Designing a nanobody against a redoxin domain-containing protein from Opitutaceae

The target, a redoxin domain-containing protein from Opitutaceae, or possibly one domain of it: MHRLILILALFGGSRSFANQPPLPTGKDLDGQIVAPFNPSSEIRAVVLFFTAPDCPIANRYAPAIQRLAREFEEHHIQSWLVYADDLADADAIRKHRSDFDFELPAVIDRSFGIADYVQADVTPEAIVIVFSEESRAPTVVYRGRIDDQYQDFGKYRPVATQHDLRDLLEQIAAGNVPRLTTTKAIGCYIPRPLLR

The starting nanobody, numbered sequentially along its chain: QVQLVESGGGLVQAGGSLRLSCAASGITDLLRTMGWYRQAPGKERELVAGIRVALGYTYYADSVKGRFTISRDNAKNTVYLQMNSLKPEDTAVYYCAAKDFGGPEYNYWGQGTQVTVSS

Predicted starting complex, target first:
Amino acid sequence: MHRLILILALFGGSRSFANQPPLPTGKDLDGQIVAPFNPSSEIRAVVLFFTAPDCPIANRYAPAIQRLAREFEEHHIQSWLVYADDLADADAIRKHRSDFDFELPAVIDRSFGIADYVQADVTPEAIVIVFSEESRAPTVVYRGRIDDQYQDFGKYRPVATQHDLRDLLEQIAAGNVPRLTTTKAIGCYIPRPLLR
Amino acid sequence: QVQLVESGGGLVQAGGSLRLSCAASGITDLLRTMGWYRQAPGKERELVAGIRVALGYTYYADSVKGRFTISRDNAKNTVYLQMNSLKPEDTAVYYCAAKDFGGPEYNYWGQGTQVTVSS
């Protein structure tokens, strides 16, 4: 057995520390970069409301989303509509916002980077992020439904009986930092390309 | 319940064209996406093209971009696949598929229609 012995020297080259990925960004309707995970220092928390123009469940929640965004703004809680869709059309989104009287800002998450970072799966789904006092590092403290009005696709109550998101936002407004709460959101599946 | 019925398959020479149709019936207002998949013998089923029903957004597999066009007639609940510049590798059974808003998977499938492209 004739073998040229190739001694593979294990190269102990410099290992880069695993870089933490940069926090995801999106674009607003004018194409400007927006950074929901890096708000101005007076913002205590950010709420992400995942929505889609063709989702009937998300559209039925539009009045509740608008009321929550407006009500908690005075408590320095900033809200965003998040459109996670690689096919998103800004004019369709402008029409959607006009049709439903949305006043909160929109972010287009064309890469699904925001949805993946917060583990959103459906519309409507709400995510609440709080920021540490020193580093401003984001921490997710809520993922799930806006309330329990929908029990299943096509099945809903006239009036919600549990207000999971409002209850959590009231804790934040009162100065508490809640532990992560997760609830099941009923909605339209976020249309990632691998799930088409 | 939704039923999907394909038509328009057949035998065509390379470079030719075919137009597939998929008629949807039943409770069609539940549908978010309609599209076409194909399966050649011994291969896995693959996406060809899809359309977001309400928004009109379309998407295509890379292998068919520029040659195939998906469209929909909402009044007829019918989706079309115009296939131009056909190649022997496009030979497959073509399935119409649809999914509703509540799940990530296609819930409704047609019986399939054979497309054969001779060299």
């Amino acid at each position: 057995m004739h073998r040229l012995i190739l001694i593979l020297a294990l190269f102990g080259g410099s290992r880069s520390f695993a870089n933490q990925p940069p926090l995801p960004t999106g674009k607003d309707l004018d194409g400007q970069i927006v950074a929901p995970f890096n708000p101005s220092s007076e913002i205590r928390a950010v709420v992400l409301f995942f929505t889609a123009p063709d989702c009937p469940i998300a559209n039925r929640y539009a009045p509740a989303i608008q009321r929550l965004a407006r009500e908690f703004e005075e408590h320095h809680i900033q809200s965003w509509l998040v459109y996670a869709d690689d096919l998103a059309d800004a004019d369709a989104i402008r029409k959607h916002r006009s049709d439903f009287d949305f006043e909160l800002p929109a972010v287009i998450d064309r890469s699904f980077g925001i949805a993946d970072y917060v583990q959103a799966d459906v519309t409507p789904e709400a995510i609440v992020i709080v920021f540490s006092e020193e580093s401003r590092a984001p921490t997710v403290v809520y993922r799930g439904r806006i309330d329990d009005q929908y029990q299943d696709f096509g099945k809903y109550r006239p009036v919600a009986t549990q207000h999971d998101l409002r209850d959590l936002l009231e804790q934040i407004a009162a100065g508490n930092v809640p532990r992560l709460t997760t609830t099941k959101a009923i909605g339209c599946y976020i249309p990632r390309p691998l799930l088409r | 319940q939704v039923q999907l019925v394909e038509s328009g398959g057949g035998l065509v020479q390379a470079g030719g064209s075919l137009r597939l149709s998929c008629a949807a019936s039943g409770i069609t207002d539940l549908l978010r996406t309609m599209g076409w998949y194909r399966q050649a013998p011994g291969k896995e089923r693959e996406l060809v093209a899809g359309i977001r029903v309400a928004l009109g957004y379309t998407y295509y597999a890379d292998s068919v971009k520029g040659r195939f066009t998906i469209s929909r007639d909402n009044a007829k609940n019918t989706v079309y696949l115009q296939m131009n510049s056909l190649k022997p590798e496009d030979t497959a059974v073509y399935y119409c598929a649809a999914k509703d808003f509540g799940g990530p998977e296609y819930n409704y499938w047609g019986q399939g229609t054979q497309v054969t492209v001779s060299s």

Every structure and binding outcome here is predicted by computer rather than measured.

Trial 1. The binder with R32K/A54S is predicted to be a much weaker hit than the starting design. Its Arg32, in CDR1, originally forms a salt bridge with the target's Asp54 and a hydrogen bond to the backbone of target Tyr189, while its Ala54, in CDR2, only grazes that aspartate. Lysine keeps the charge but is shorter and lacks arginine's flat, branched tip, so it may fit here less well. The variant cannot be placed reliably on the target, which leaves the cause open. The starting design stays.

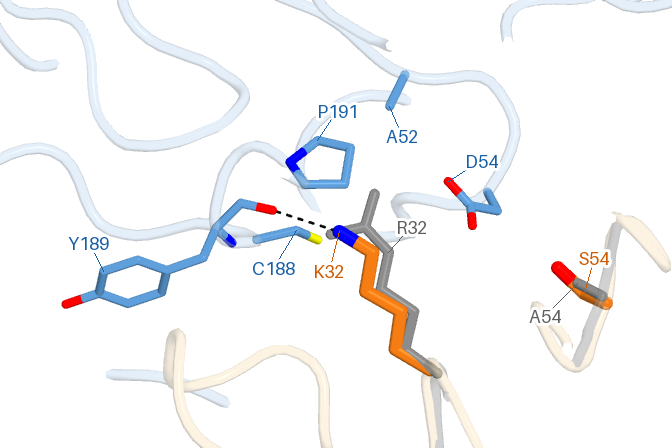
R32K/A54S near target Asp54, Tyr189 and Pro191, with old side chains in gray, new ones in orange and target residues in blue. In every panel, a dashed line is a polar contact in that particular model; some don't hold up in repeat predictions, and the text doesn't count them.

Trial 2. The predicted affinity conferred by L55K/T58M trails far behind that of the starting design. Both positions are in CDR2, where Leu55 rests against the target's Asp54 and Thr58 brushes the target's Leu87. A lysine beside an aspartate sounds attractive, but no trustworthy binding arrangement emerges. Leucine's branched, nonpolar shape may suit this spot better than a flexible charge, though the methionine could also be responsible. Neither is kept.

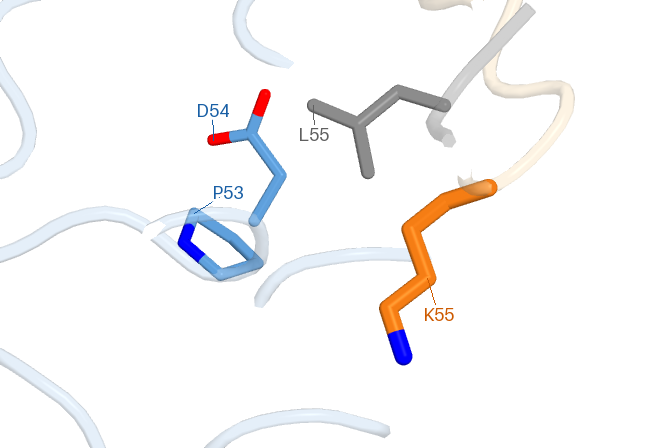
L55K beside target Pro53 and Asp54.

Trial 3. With T58A/G103S in place, predicted binding rises. Ala58 in CDR2 gives up threonine's faint contact with the target's Leu87, and Ser103 in CDR3 skims the target's Tyr189 just as glycine did. The binder's Lys99 also stops leaning on target Arg196. These contacts do not explain the gain, although replacing a flexible glycine might steady the loop. Both substitutions are carried forward in the best design so far.

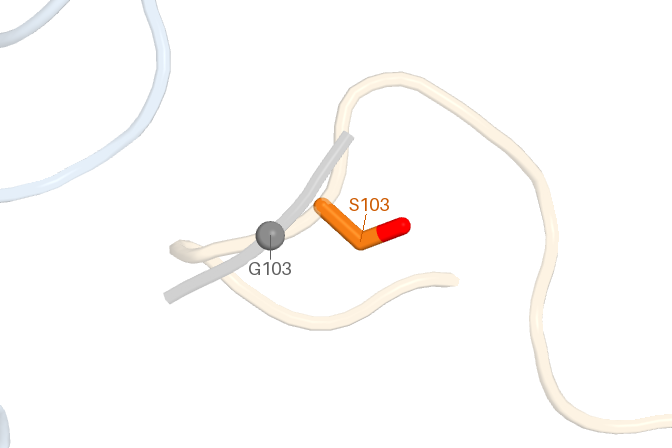
G103S, with no target residue near enough to be drawn.

Trial 4. In the R52V/L55N variant, the binder's modelled hold on the target is much weaker than that of the best design so far. Arg52 in CDR2 normally forms salt bridges with the target's Asp54 and Asp85 and lies against its Pro191. Valine offers neither the charge nor the reach for this, and asparagine puts a polar group where the binder's Leu55 met target Asp54. Either loss could matter, but the model finds no dependable placement to examine. The pair is dropped.

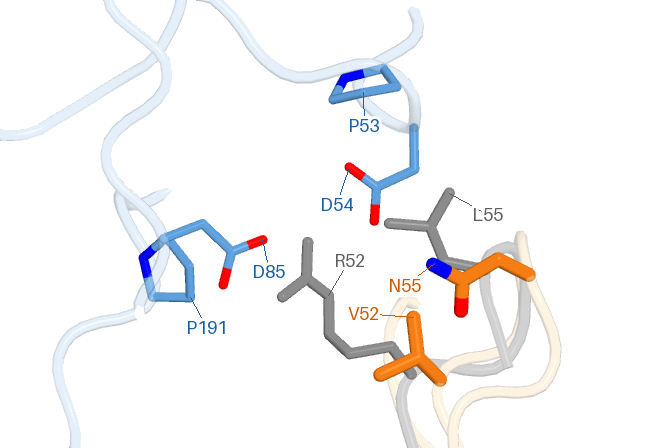
R52V/L55N near target Pro53, Asp54, Asp85 and Pro191.

Trial 5. The binder with L55N/E105F is a much weaker predicted hit than the best design so far. In CDR3, Phe105 settles against the target's Leu194, where glutamate only brushed target Leu195. In CDR2, Asn55 leaves the target's Asp54 and just reaches its Ala92. The whole binder shifts: its Tyr57 loses contact with target Leu87 and a hydrogen bond to the backbone of target Asp89, and its Phe101 leaves target Pro56. The new hydrophobic contact apparently cannot offset this disruption, and both substitutions are discarded.

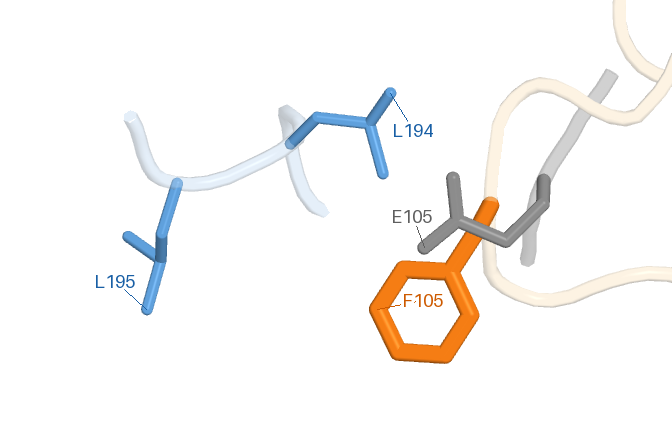
E105F beside target Leu194 and Leu195.

Trial 6. The computed affinity conferred by R32K/S103G falls far short of the best design so far. The binder's Lys32 keeps the hydrogen bond to the target's Tyr189 backbone but loses arginine's salt bridge with target Asp54 and its contact with target Pro191. Restoring glycine at binder position 103 leaves the light touch on target Tyr189 unchanged, while the binder's Phe101 loses its backbone hydrogen bond to that residue. A poorly fitting lysine, a looser CDR3 or both could be responsible. Arg32 and Ser103 stay.

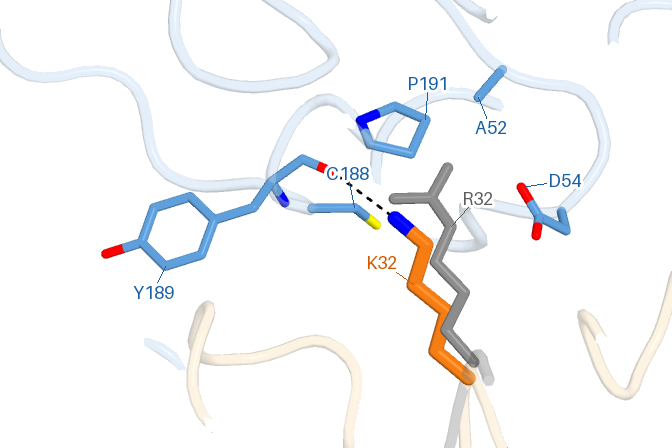
R32K among target Asp54, Cys188, Tyr189 and Pro191.

Trial 7. With G102Q/P104R in place, modelled binding rises above the best design so far. Both substitutions lengthen CDR3 side chains. Gln102 lies against the target's Phe153, where glycine only skimmed target Tyr189. Arg104 keeps proline's contact with Tyr189, reaches target Leu195 and adds a salt bridge with target Asp121. Elsewhere the binder's Arg32, Leu55 and Tyr57 gain packing against the target's Asp54, Pro53 and Ala92, respectively. The extra surface and the charge pairing plausibly both help, and the two substitutions are carried forward.

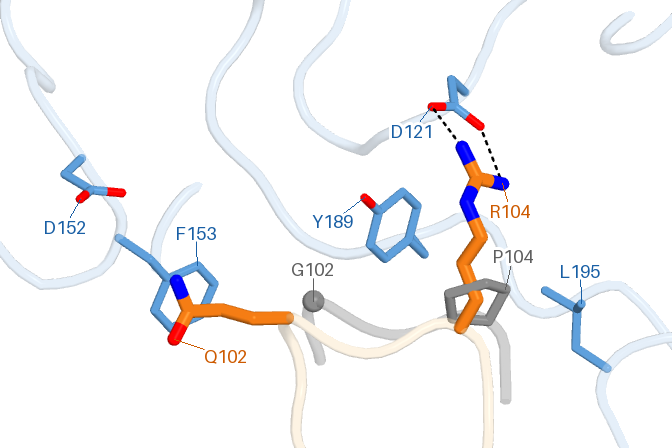
G102Q/P104R near target Asp121, Phe153, Tyr189 and Leu195.

Trial 8. In the R52A/Y57G variant, the predicted hold on the target is weaker than that of the best design so far. Both substitutions strip side chains from CDR2. Ala52 touches the target's Leu87 but gives up arginine's contacts with target Asp54, Asp85 and Pro191. Gly57 hardly reaches Leu87, whereas tyrosine covered the target's Leu87, Ala88, Asp89 and Ala92. The binder's Leu55 picks up target Ala88, probably too little to replace the lost charge and surface. The pair is set aside.

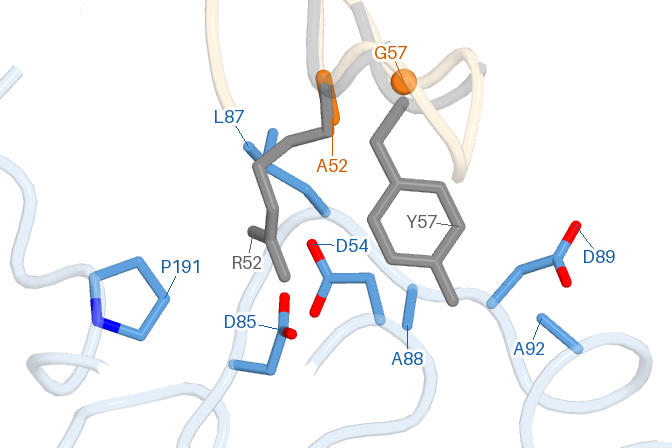
R52A/Y57G near target Asp54, Asp85, Leu87, Ala88 and Pro191.

Trial 9. The binder with Y57L/Y106F is predicted to be a stronger hit than the best design so far. Leu57 in CDR2 stays against the target's nonpolar Leu87 and Ala88 while releasing its Asp89 and Ala92. Phe106 in CDR3 meets target Leu194 instead of Arg196, and the binder's Tyr59 also lets go of that arginine. Each substitution removes a hydroxyl and pairs a hydrophobic side chain with a target leucine. That match may matter more than the breadth of contact, though their separate effects are unknown. Both are carried forward.

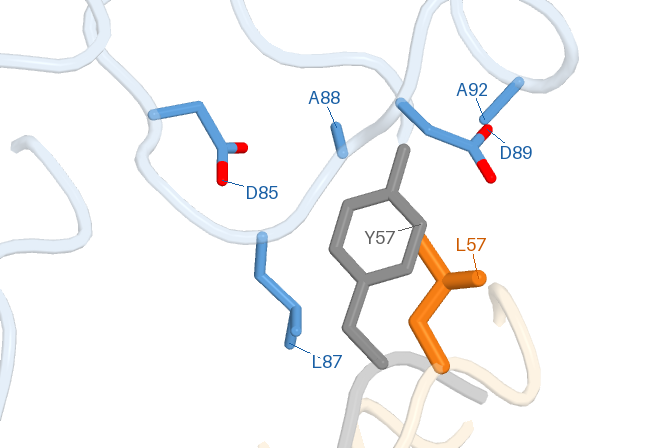
Y57L beside target Leu87, Ala88, Asp89 and Ala92.

Trial 10. The predicted affinity conferred by R32S/F101Y roughly equals that of the best design so far. Ser32 in CDR1 makes no lasting contact, surrendering arginine's links to the target's Asp54, Tyr189 and Pro191. Tyr101 in CDR3 stays against target Pro56, Phe153 and Cys188, and hydrogen-bonds to the backbone of target Asp54 instead of Tyr189. The binder's Tyr59 regains target Arg196, while its Phe106 loses target Leu194. So Arg32 is dispensable in this combination, perhaps because the tyrosine compensates. Neither substitution is adopted.

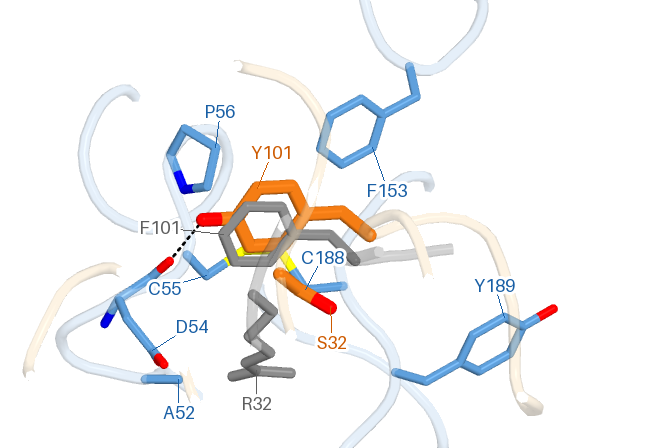
R32S/F101Y among target Asp54, Pro56, Phe153, Cys188 and Tyr189.

Trial 11. With Y59Q/R104K in place, computed binding stays about level with the best design so far. Gln59 in CDR2 keeps tyrosine's contact with the target's Leu87 and adds one with its Leu194. Lys104 in CDR3 reproduces both the salt bridge to target Asp121 and the packing against target Tyr189. This suggests that either long, positive side chain can serve at binder position 104, and that position 59 need not be aromatic. The design is left as it was.

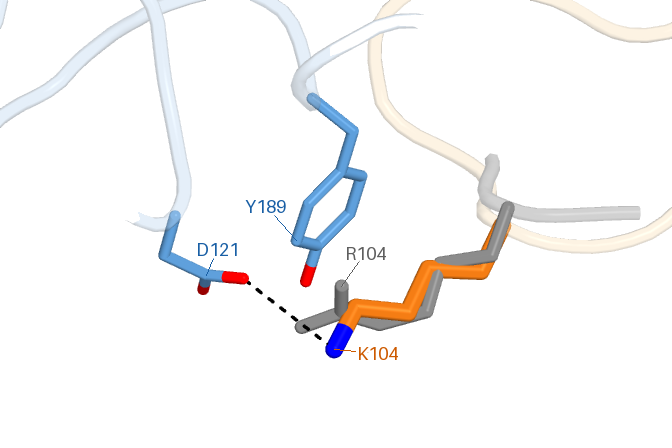
R104K beside target Asp121 and Tyr189.

Trial 12. In the R52W/R104F variant, the expected hold on the target is much weaker than that of the best design so far. Aromatic rings replace the CDR2 arginine that pairs with the target's Asp54 and Asp85 and the CDR3 arginine that pairs with its Asp121. No credible bound structure results. Bulky neutral groups probably make poor partners for these acidic patches, but the damage cannot be assigned to one site. Both arginines stay.

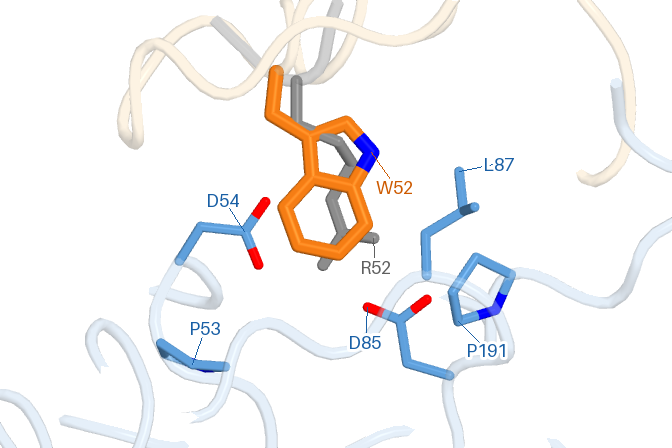
R52W near target Asp54, Asp85, Leu87 and Pro191.

Trial 13. The binder with F101W/R104N is a weaker predicted hit than the best design so far. In CDR3, Trp101 preserves the contacts with the target's Pro56, Phe153 and Cys188 and the backbone hydrogen bond with its Tyr189, but no longer presses against its Asp54. Short, neutral Asn104 still meets target Tyr189 but loses the salt bridge with target Asp121. That missing charge is a plausible cause, although the larger ring may contribute. The pair is not kept.

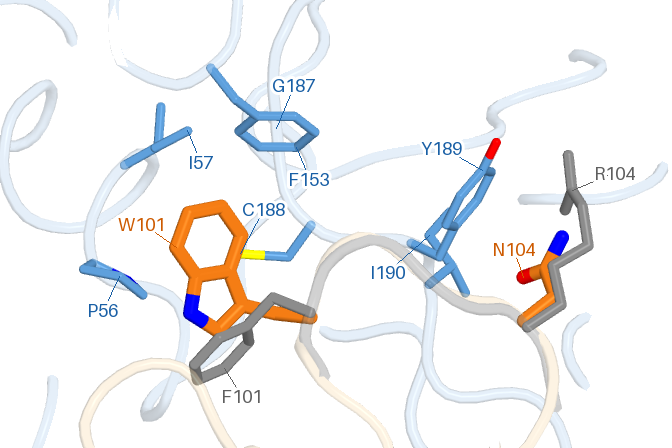
F101W/R104N near target Pro56, Phe153, Cys188 and Tyr189.

Trial 14. The modelled affinity conferred by L55T/L57P trails that of the best design so far. In CDR2, Thr55 keeps the target's Asp54 but loses its Pro53, and Pro57 keeps the target's Leu87 but loses its Ala88. The binder's Arg52, though unchanged, also loses its salt bridge with target Asp54. The leucines may therefore help position the arginine as well as supply nonpolar surface, and proline could be distorting the loop. Both leucines remain.

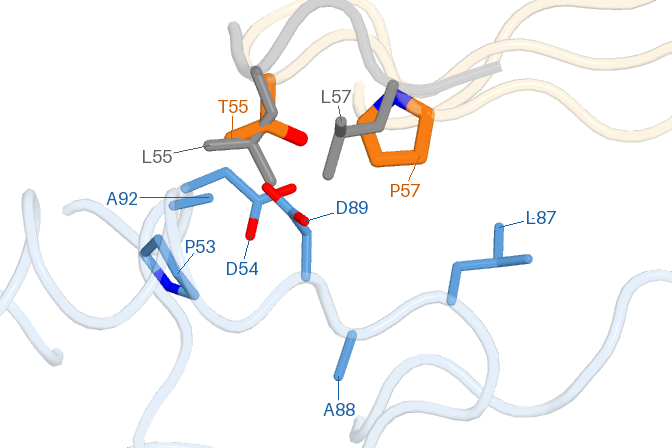
L55T/L57P near target Pro53, Asp54, Leu87 and Ala88.

Trial 15. With R52L/L57D in place, predicted binding falls far below the best design so far. Leu52 in CDR2 trades arginine's salt bridges to the target's Asp54 and Asp85, and its contact with target Pro191, for packing against target Leu87. Nearby, the binder's Asp57 still meets Leu87 but loses target Ala88 and brings a negative charge close to target Asp89. Lost attraction and added repulsion probably compound each other on this acidic surface. The pair is dropped.

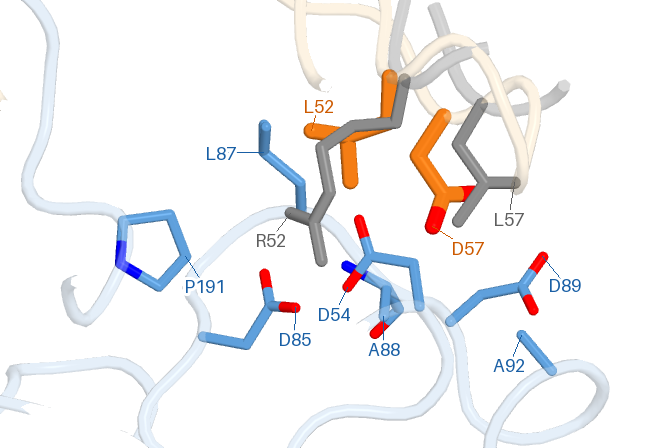
R52L/L57D near target Asp54, Asp85, Leu87 and Asp89.

Trial 16. In the R32K/L57T variant, the computed hold on the target is much weaker than that of the best design so far. Lys32 in CDR1 again keeps only the hydrogen bond to the target's Tyr189 backbone, losing target Asp54 and Pro191. Thr57 in CDR2 reaches target Leu87 but not Ala88. Since serine was tolerated at binder position 32 alongside Tyr101, the missing salt bridge is unlikely to be the whole story. An unpaired lysine charge or the thinner packing at position 57 may add to the cost. Neither is kept.

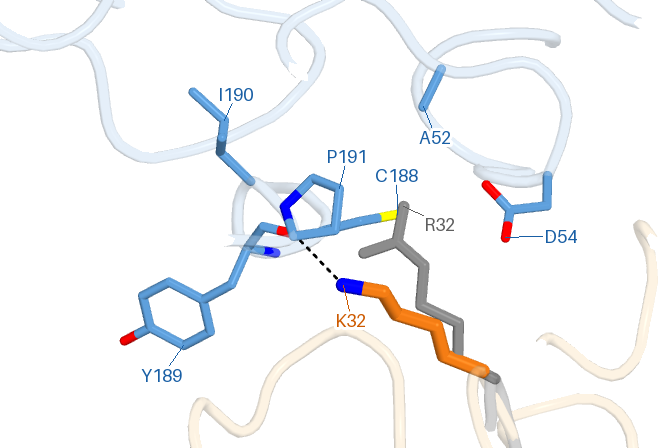
R32K among target Asp54, Cys188, Tyr189 and Pro191.

The best design overall comes from trial 9 and carries Y57L/T58A/G102Q/G103S/P104R/Y106F. It is predicted to bind far better than the starting nanobody, and its interface is modelled with confidence.

Its sequence is: QVQLVESGGGLVQAGGSLRLSCAASGITDLLRTMGWYRQAPGKERELVAGIRVALGLAYYADSVKGRFTISRDNAKNTVYLQMNSLKPEDTAVYYCAAKDFQSREFNYWGQGTQVTVSS

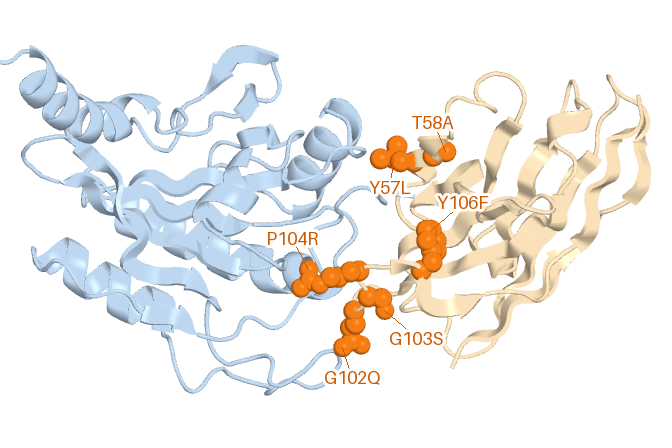
The whole final complex, with the target in pale blue, the binder in pale orange and side chains that differ from the start as orange spheres.

What does this target want from a binder? Substitutions were always tried in pairs, so single-position preferences are inferences, but the predictions favor positive side chains facing its aspartates. Binder Arg52 pairs with target Asp54 and Asp85, and every variant replacing it fares worse. Arginine or lysine at binder position 104 reaches target Asp121. Binder Arg32 links target Asp54 to the Tyr189 backbone, though serine is tolerated there alongside Tyr101.

Around those charges, the predictions favor well-fitted nonpolar contacts. Binder position 101 suits an aromatic ring, phenylalanine in the best design, against target Pro56, Phe153 and Cys188. Leucines suit binder position 55, against target Pro53 and Asp54, and position 57, against target Leu87 and Ala88. The binder's Gln102 and Leu30 add contact with target Phe153, its Phe106 meets target Leu194, and its framework Tyr37 hydrogen-bonds to the backbone of target Arg196. Binder position 59 appears more forgiving.

The predictions argue against lysine at binder position 32, neutral replacements for the positive residues at 52 and 104, and polar side chains at 55. At binder position 57, they discourage small or polar residues, and particularly a negative charge that would sit beside the target's Asp89.